Student: The target is a bacterial heat shock protein DnaJ domain protein.

Target sequence: MHSFEKIMKAKSLLGLREKASLKEIKNKYKNLMKKWHPDKHKDNYEQATQMSMQINEAYKIILDYCNSYEYPLDEESIKKSTYTPEEWWHNKFGHNQHNI

Starting minibinder: GYYYYDEDDDDEDDEEEDDRMFRSMIQFYEDMIERVGRNNPRLRRLFERERNSLKRFARRYKRRRRARRRRRHQ

The predicted pose of the binder on its target:
């Protein structure tokens, strides 16, 4: 259970958007490690090592956050995450013959 | 050996990918211990601590992943 500040710092360091799939998070991590591997930064070896360590820690923090997140499974939350806007309108207002 | 395709990425390939990523993360620190830590005891301890922390994290992560899969199939 990491603090808000640690999670926000990890999100920022990994360059994550406001919404990201686990697949996107993994890809961001992989690309950052490829970019910052110390063998590719012989002119800045120590800084690249520190960055790689920070990227590893950020990834661990985000994985912990994702694994500890409780998905809302009430009916309204599921509709919100799965319905298109058109399906949402039909479900909310379909009783008023909006389908016609 | 034969090289197999990753067409089945949704379930088993995700687990294999996780394992590969943790192994790669651990290998990074093992490489740093060998290359840098040989002649720098303080950095060696730092890398060993991070590697060990990562090994513990990976074990906990895999346990929690298994528990969630078991509940889904029940």
């Amino acid at each position: 259970m990491h603090s808000f500040e640690k999670i926000m710092k990890a999100k920022s360091l990994l360059g994550l958007r406001e919404k990201a799939s686990l697949k996107e998070i993994k890809n961001k991590y992989k690309n950052l490690m490829k970019k910052w591997h110390p063998d590719k930064h012989k002119d800045n070896y120590e800084q690249a090592t520190q960055m790689s360590m920070q990227i590893n820690e950020a990834y661990k923090i985000i994985l912990d956050y994702c694994n500890s997140y409780e998905y809302p499974l009430d009916e309204e939350s599921i509709k919100k995450s799965t319905y298109t806007p058109e399906e949402w309108w039909h479900n909310k207002f379909g009783h008023n013959q909006h389908n016609i | 050996g034969y090289y197999y395709y990753d067409e089945d990425d949704d379930d088993e390939d995700d687990e294999e990918e996780d394992d590969r990523m943790f192994r790669s993360m651990i290998q990074f620190y093992e490489d740093m211990i060998e290359r840098v830590g040989r002649n720098n005891p303080r950095l060696r301890r730092l890398f060993e601590r991070e590697r060990n922390s990562l090994k513990r994290f990976a074990r906990r992560y895999k346990r929690r992943r298994r528990a969630r899969r078991r509940r889904r199939h029940q």

Tutor: Every gain, loss or lack of effect described here is a computational estimate, as is every structure.

Student: What does p.Phe22Ile do to the binder?

Tutor: It is predicted to be damaging, so the starting design remains the parent. Phe22, in the binder's first helix, rests against target Leu63. Isoleucine makes no steady contact, and binder Tyr61 also loses Leu63, although binder Arg60 gains a salt bridge to target Asp64. The shorter, branched side chain probably cannot cover this hydrophobic spot.

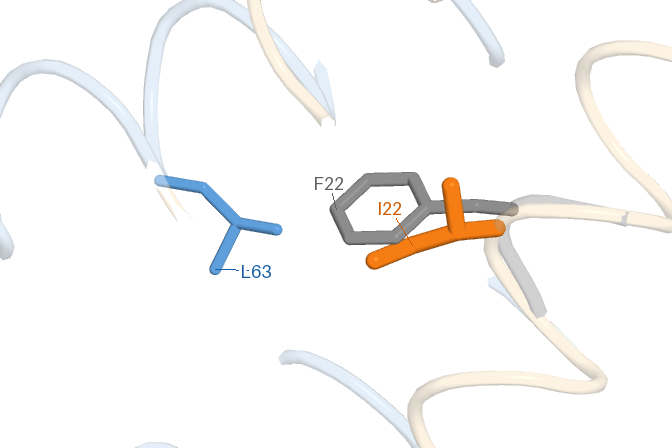
The p.Phe22Ile edit beside target Leu63, with the old side chain gray, the new one orange and target residues blue. Only one of the repeated predictions is pictured each time, with dashes for its possible hydrogen bonds; the description keeps to bonds found in a majority of the models.

Student: And p.Leu43Lys, in the second helix?

Tutor: This design scores above the parent and replaces it. Leu43 has no stable partner, whereas lysine forms a salt bridge with target Glu46. Binder Arg60 also pairs with target Asp64. A positive charge near an acidic residue seems to put an idle position to use.

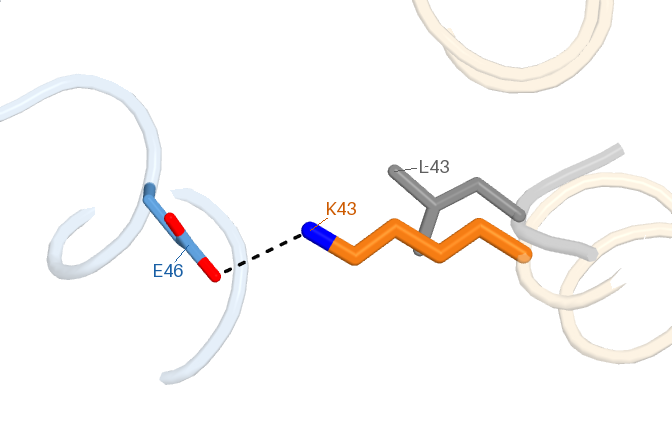
The p.Leu43Lys edit with target Glu46.

Student: How about p.Glu17Arg + p.Phe57Met?

Tutor: The pair scores far below the parent, and the complex cannot be modelled reliably. In the parent, Glu17 pairs with target Lys30, and Phe57 lies against target Lys60, Leu63 and Asp64. Arginine could repel that lysine, and methionine lacks the ring's broad face, but their effects cannot be separated.

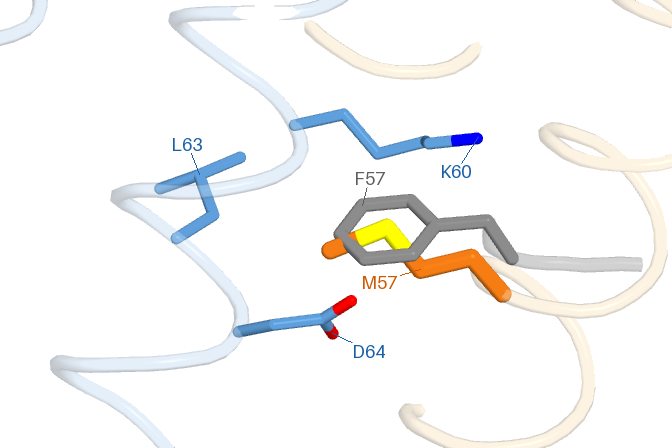
The p.Phe57Met edit with target Lys60, Leu63 and Asp64.

Student: What happens with p.Phe47Asn + p.Arg60Lys?

Tutor: It underperforms badly in silico, leaving the binder's placement uncertain. The parent's Phe47 covers target Thr49 and Met53, and its Arg60 pairs with target Asp64. Lysine keeps the charge while asparagine gives up a hydrophobic ring, so p.Phe47Asn is the likelier cause, though it is not isolated.

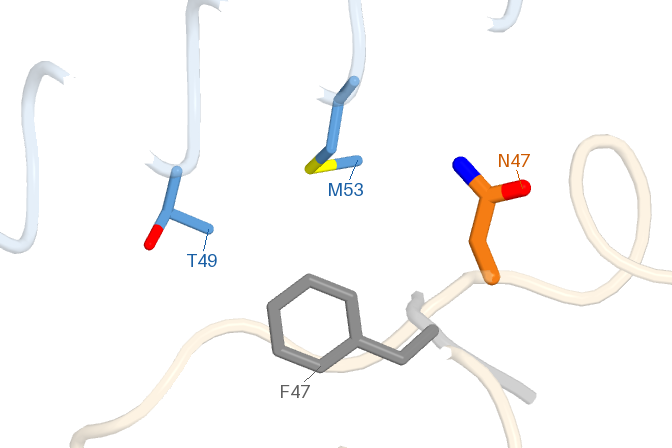
The p.Phe47Asn edit, laid onto the parent's pose, with target Thr49 and Met53.

Student: What about p.Arg35His?

Tutor: The prediction is that it is damaging. Arg35, in the first helix, forms a salt bridge with target Asp39, whereas histidine only grazes target Tyr45. Being shorter and mostly uncharged, it presumably cannot sustain the pairing.

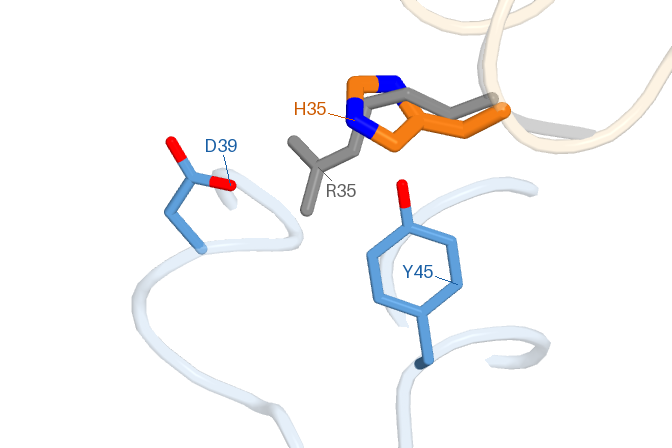
The p.Arg35His edit with target Asp39 and Tyr45.

Student: How does p.Phe57Glu fare?

Tutor: Far below the parent, with no trustworthy model of the complex. The edit removes the ring lying across target Lys60, Leu63 and Asp64, and would put a negative charge near that leucine and aspartate. Since methionine here also belongs to a much poorer design, the aromatic ring itself may matter.

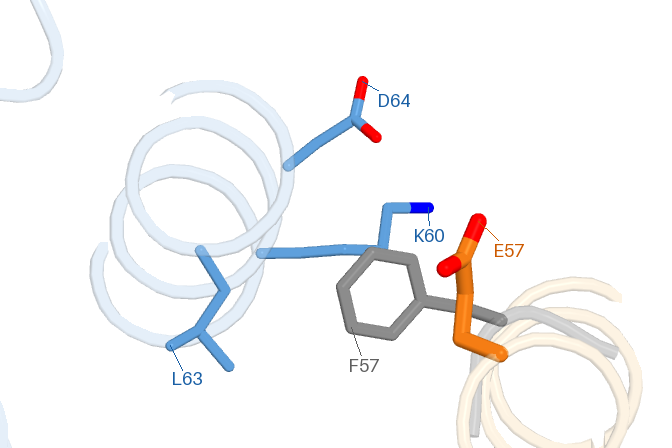
The p.Phe57Glu edit with target Lys60, Leu63 and Asp64.

Student: What comes of p.Phe28Val?

Tutor: It is predicted to be severely damaging. Phe28, in the first helix, spans target Pro38, Ser52 and Met53, but valine reaches only Pro38. The binder shifts: its Asp14 finds target Lys26 and Lys30, while its Met21 and Met25 lose some packing. That suggests the large ring helps seat the whole helix.

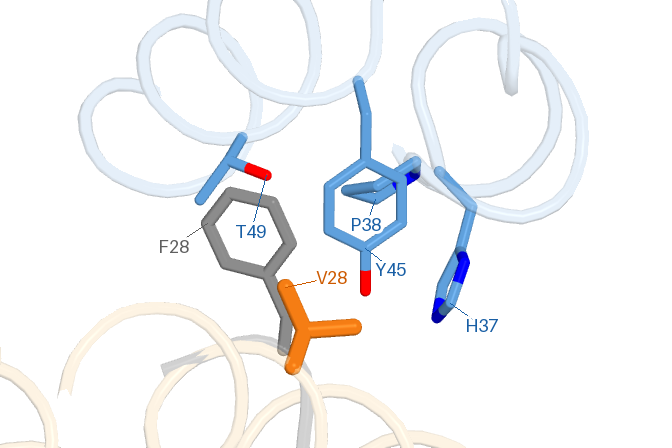
The p.Phe28Val edit, with the old binder laid onto the new pose, near target His37, Pro38, Tyr45 and Thr49.

Student: And p.Arg64Lys?

Tutor: That is predicted to be tolerated, scoring about level with the parent, which stays. In the parent, Arg64 leans on target Asn67. Lysine only brushes it, and binder Phe28 picks up target Met33. Either long, positive side chain appears adequate here.

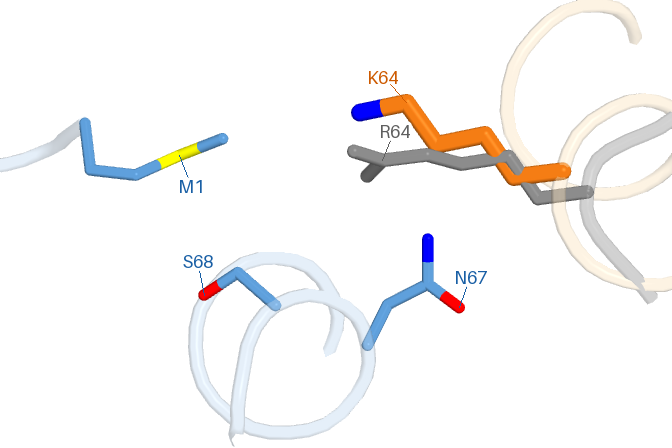
The p.Arg64Lys edit with target Met1, Asn67 and Ser68.

Student: What does p.Phe47Leu give?

Tutor: A design that scores below the parent. Leucine keeps target Met53 but loses Thr49. New contacts from binder Phe28 to target Met33 and from binder Met32 to target Tyr45 do not compensate. Position 47 seems to need size as well as hydrophobicity, which also fits the asparagine design.

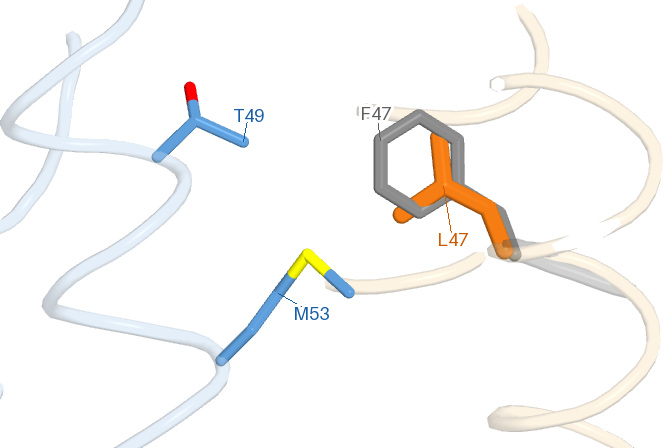
The p.Phe47Leu edit with target Thr49 and Met53.

Student: What about p.Ser53Tyr?

Tutor: It underperforms by a wide margin in silico. Ser53, in the second helix, hydrogen-bonds to target Lys60, whereas tyrosine rests against that lysine. Binder Glu50 gains a salt bridge to Lys60 and binder Arg35 a hydrogen bond to target Tyr45, but binder Phe47 loses target Thr49. The bulky ring may disturb how the helix sits.

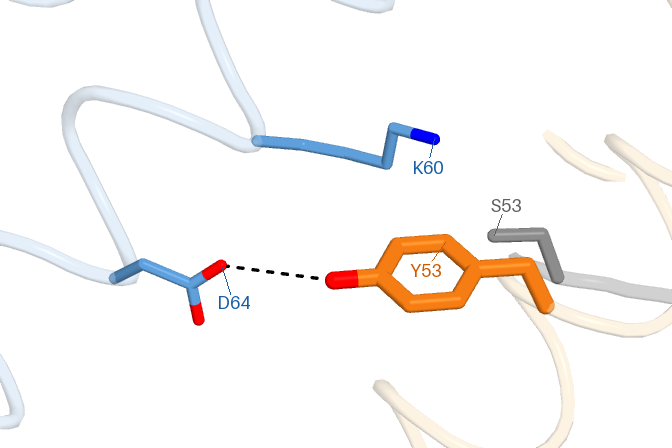
The p.Ser53Tyr edit with target Lys60 and Asp64.

Student: And p.Leu54Ser?

Tutor: The edit is predicted to be advantageous and joins p.Leu43Lys in the parent. Leucine lies against target Lys60, whereas serine hydrogen-bonds to it, and binder Ser53 gives up its own bond. Binder Met25 trades target Tyr59 for Lys60, and binder Arg64 leaves target Asn67. A small polar residue may satisfy the lysine's tip while leaving room for Met25.

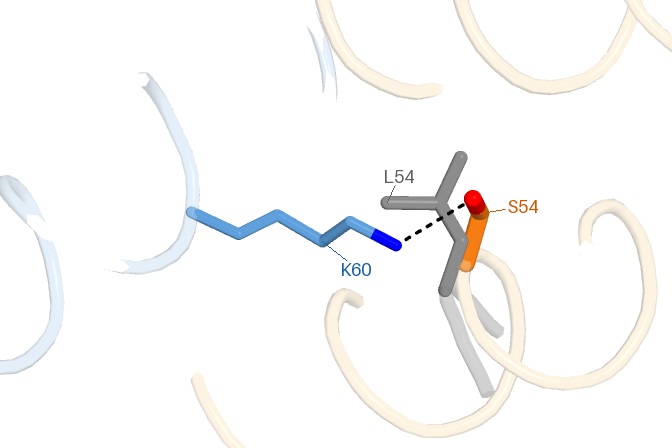
The p.Leu54Ser edit with target Lys60.

Student: How does p.Glu17Asp + p.Asp18Trp compare?

Tutor: It scores below the parent. Asp17 keeps the salt bridge to target Lys30 and adds Lys26. Trp18 swaps its predecessor's salt bridge to Lys26 for packing against target Lys26, Tyr59 and Leu63. Losing a negative charge beside these lysines might be the cost, but the contacts do not explain the drop, and neither edit is isolated.

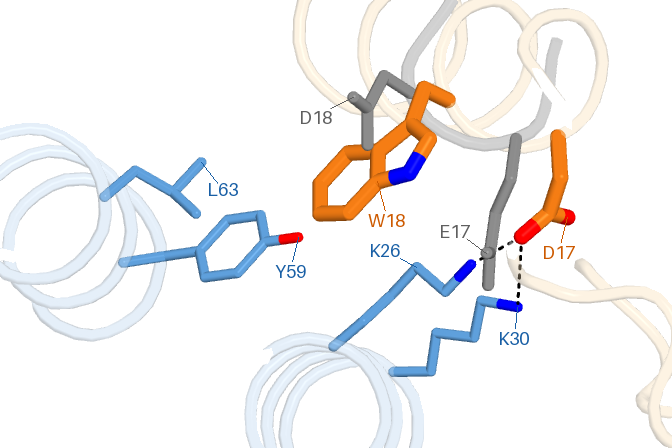
The p.Glu17Asp + p.Asp18Trp edits with target Lys26, Lys30, Tyr59 and Leu63.

Student: What is the effect of p.Tyr29Asp?

Tutor: Damaging, by prediction. Binder Tyr29 covers target Met53 and Asn56 and hydrogen-bonds to Asn56, which aspartate hardly reaches. Binder Ser53 regains target Lys60, but binder Tyr61 loses target Leu63. Tyrosine probably suits this spot because it offers both a nonpolar face and a polar group.

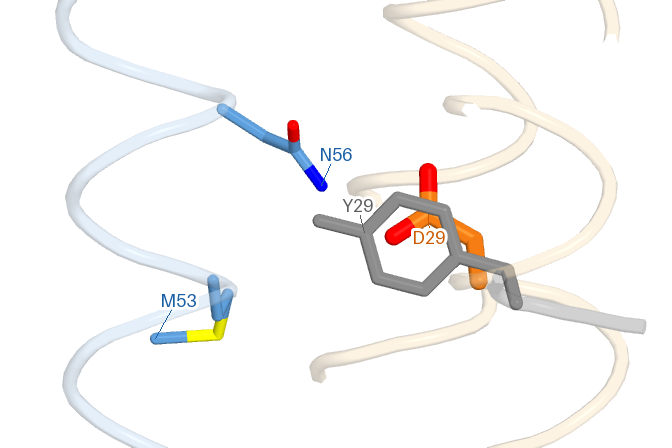
The p.Tyr29Asp edit with target Met53 and Asn56.

Student: And p.Arg35Tyr + p.Ser54Met?

Tutor: Together they score far below the parent. Tyr35 settles against target Tyr45, giving up the salt bridge to Asp39. Met54 only skims target Asn56 and Lys60, and binder Met25 loses both, although binder Ser53 bonds to Lys60 again. Both edits may contribute, since histidine at 35 and leucine at 54 also do worse than arginine and serine.

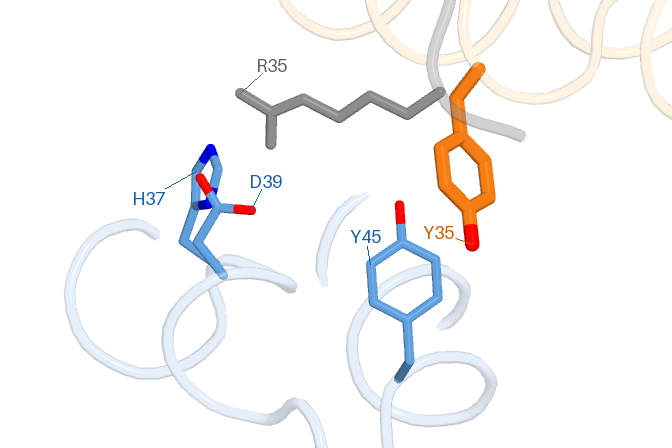
The p.Arg35Tyr edit with target His37, Asp39 and Tyr45.

Student: What about p.Glu7Asp + p.Met21Leu?

Tutor: This design outperforms the parent in silico, and both edits are carried forward. Binder position 7, in a loop, has no lasting target contact either way. Leu21 keeps target Lys26, Tyr29 and Lys30 but releases Tyr59, which binder Met25 takes up. The less flexible leucine may fit more neatly, though neither edit can be credited alone.

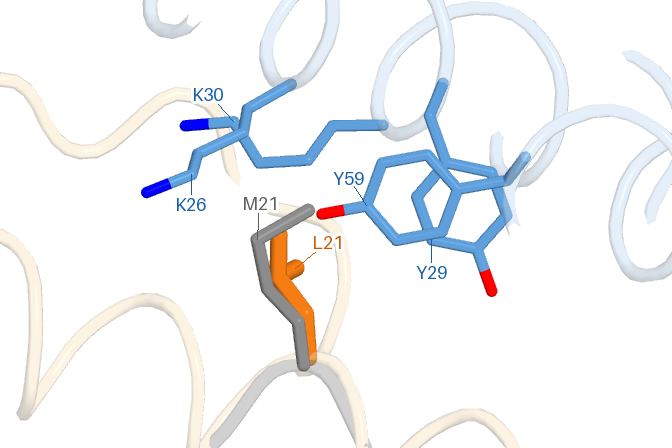
The p.Met21Leu edit with target Lys26, Tyr29, Lys30 and Tyr59.

Student: And p.Asp6Gln?

Tutor: It is tolerated in silico, scoring about the same, and the parent is retained. Neither side chain at this loop position engages the target steadily, which probably explains why removing the charge matters little.

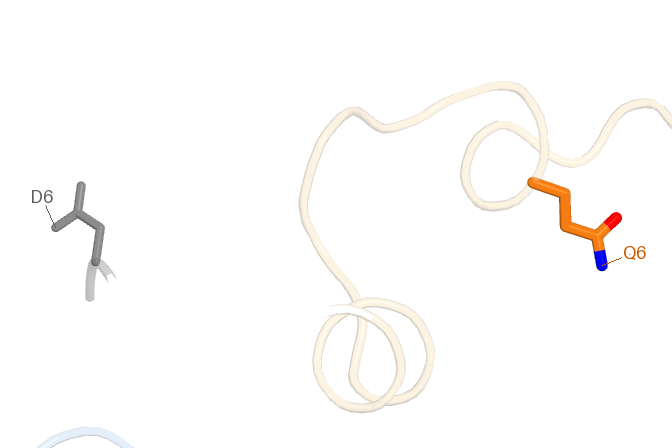
The p.Asp6Gln edit, with the old binder laid onto the new pose and no target residue close enough to draw.

Student: Which design is best overall?

Tutor: The one carrying p.Glu7Asp + p.Met21Leu + p.Leu43Lys + p.Leu54Ser. It scores far above the start, and its interface is predicted with confidence.

Final sequence: GYYYYDDDDDDEDDEEEDDRLFRSMIQFYEDMIERVGRNNPRKRRLFERERNSSKRFARRYKRRRRARRRRRHQ

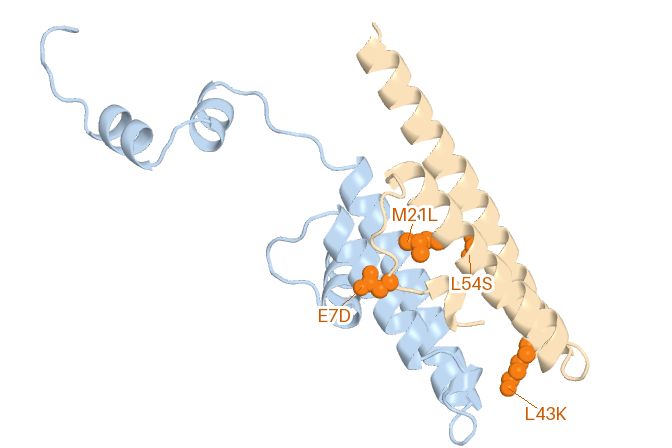
The whole final complex, with the target pale blue, the binder pale orange and side chains that differ from the start as orange spheres.

Student: So what does this target want from a binder?

Tutor: The predictions favor two helices with aromatic residues along the target's nonpolar surfaces. Binder Phe22 and Phe57 cover target Leu63, binder Phe28 sits by target Pro38, and binder Tyr29 and Phe47 cover target Met53. Hydrophobic residues at binder positions 21 and 25 complete the packing.

Around these, the predictions favor complementary charges: acidic residues at binder 17 and 18 facing target Lys30 and Lys26, binder Arg35 facing target Asp39, binder Lys43 facing target Glu46, and basic residues at binder 60 and 64 near target Asp64. Beside target Lys60, they prefer small polar side chains at binder 53 and 54.

The changes to avoid are shrinking the aromatic residues or making them acidic, giving up the Arg35 salt bridge, and adding bulk beside target Lys60, even when new contacts appear elsewhere.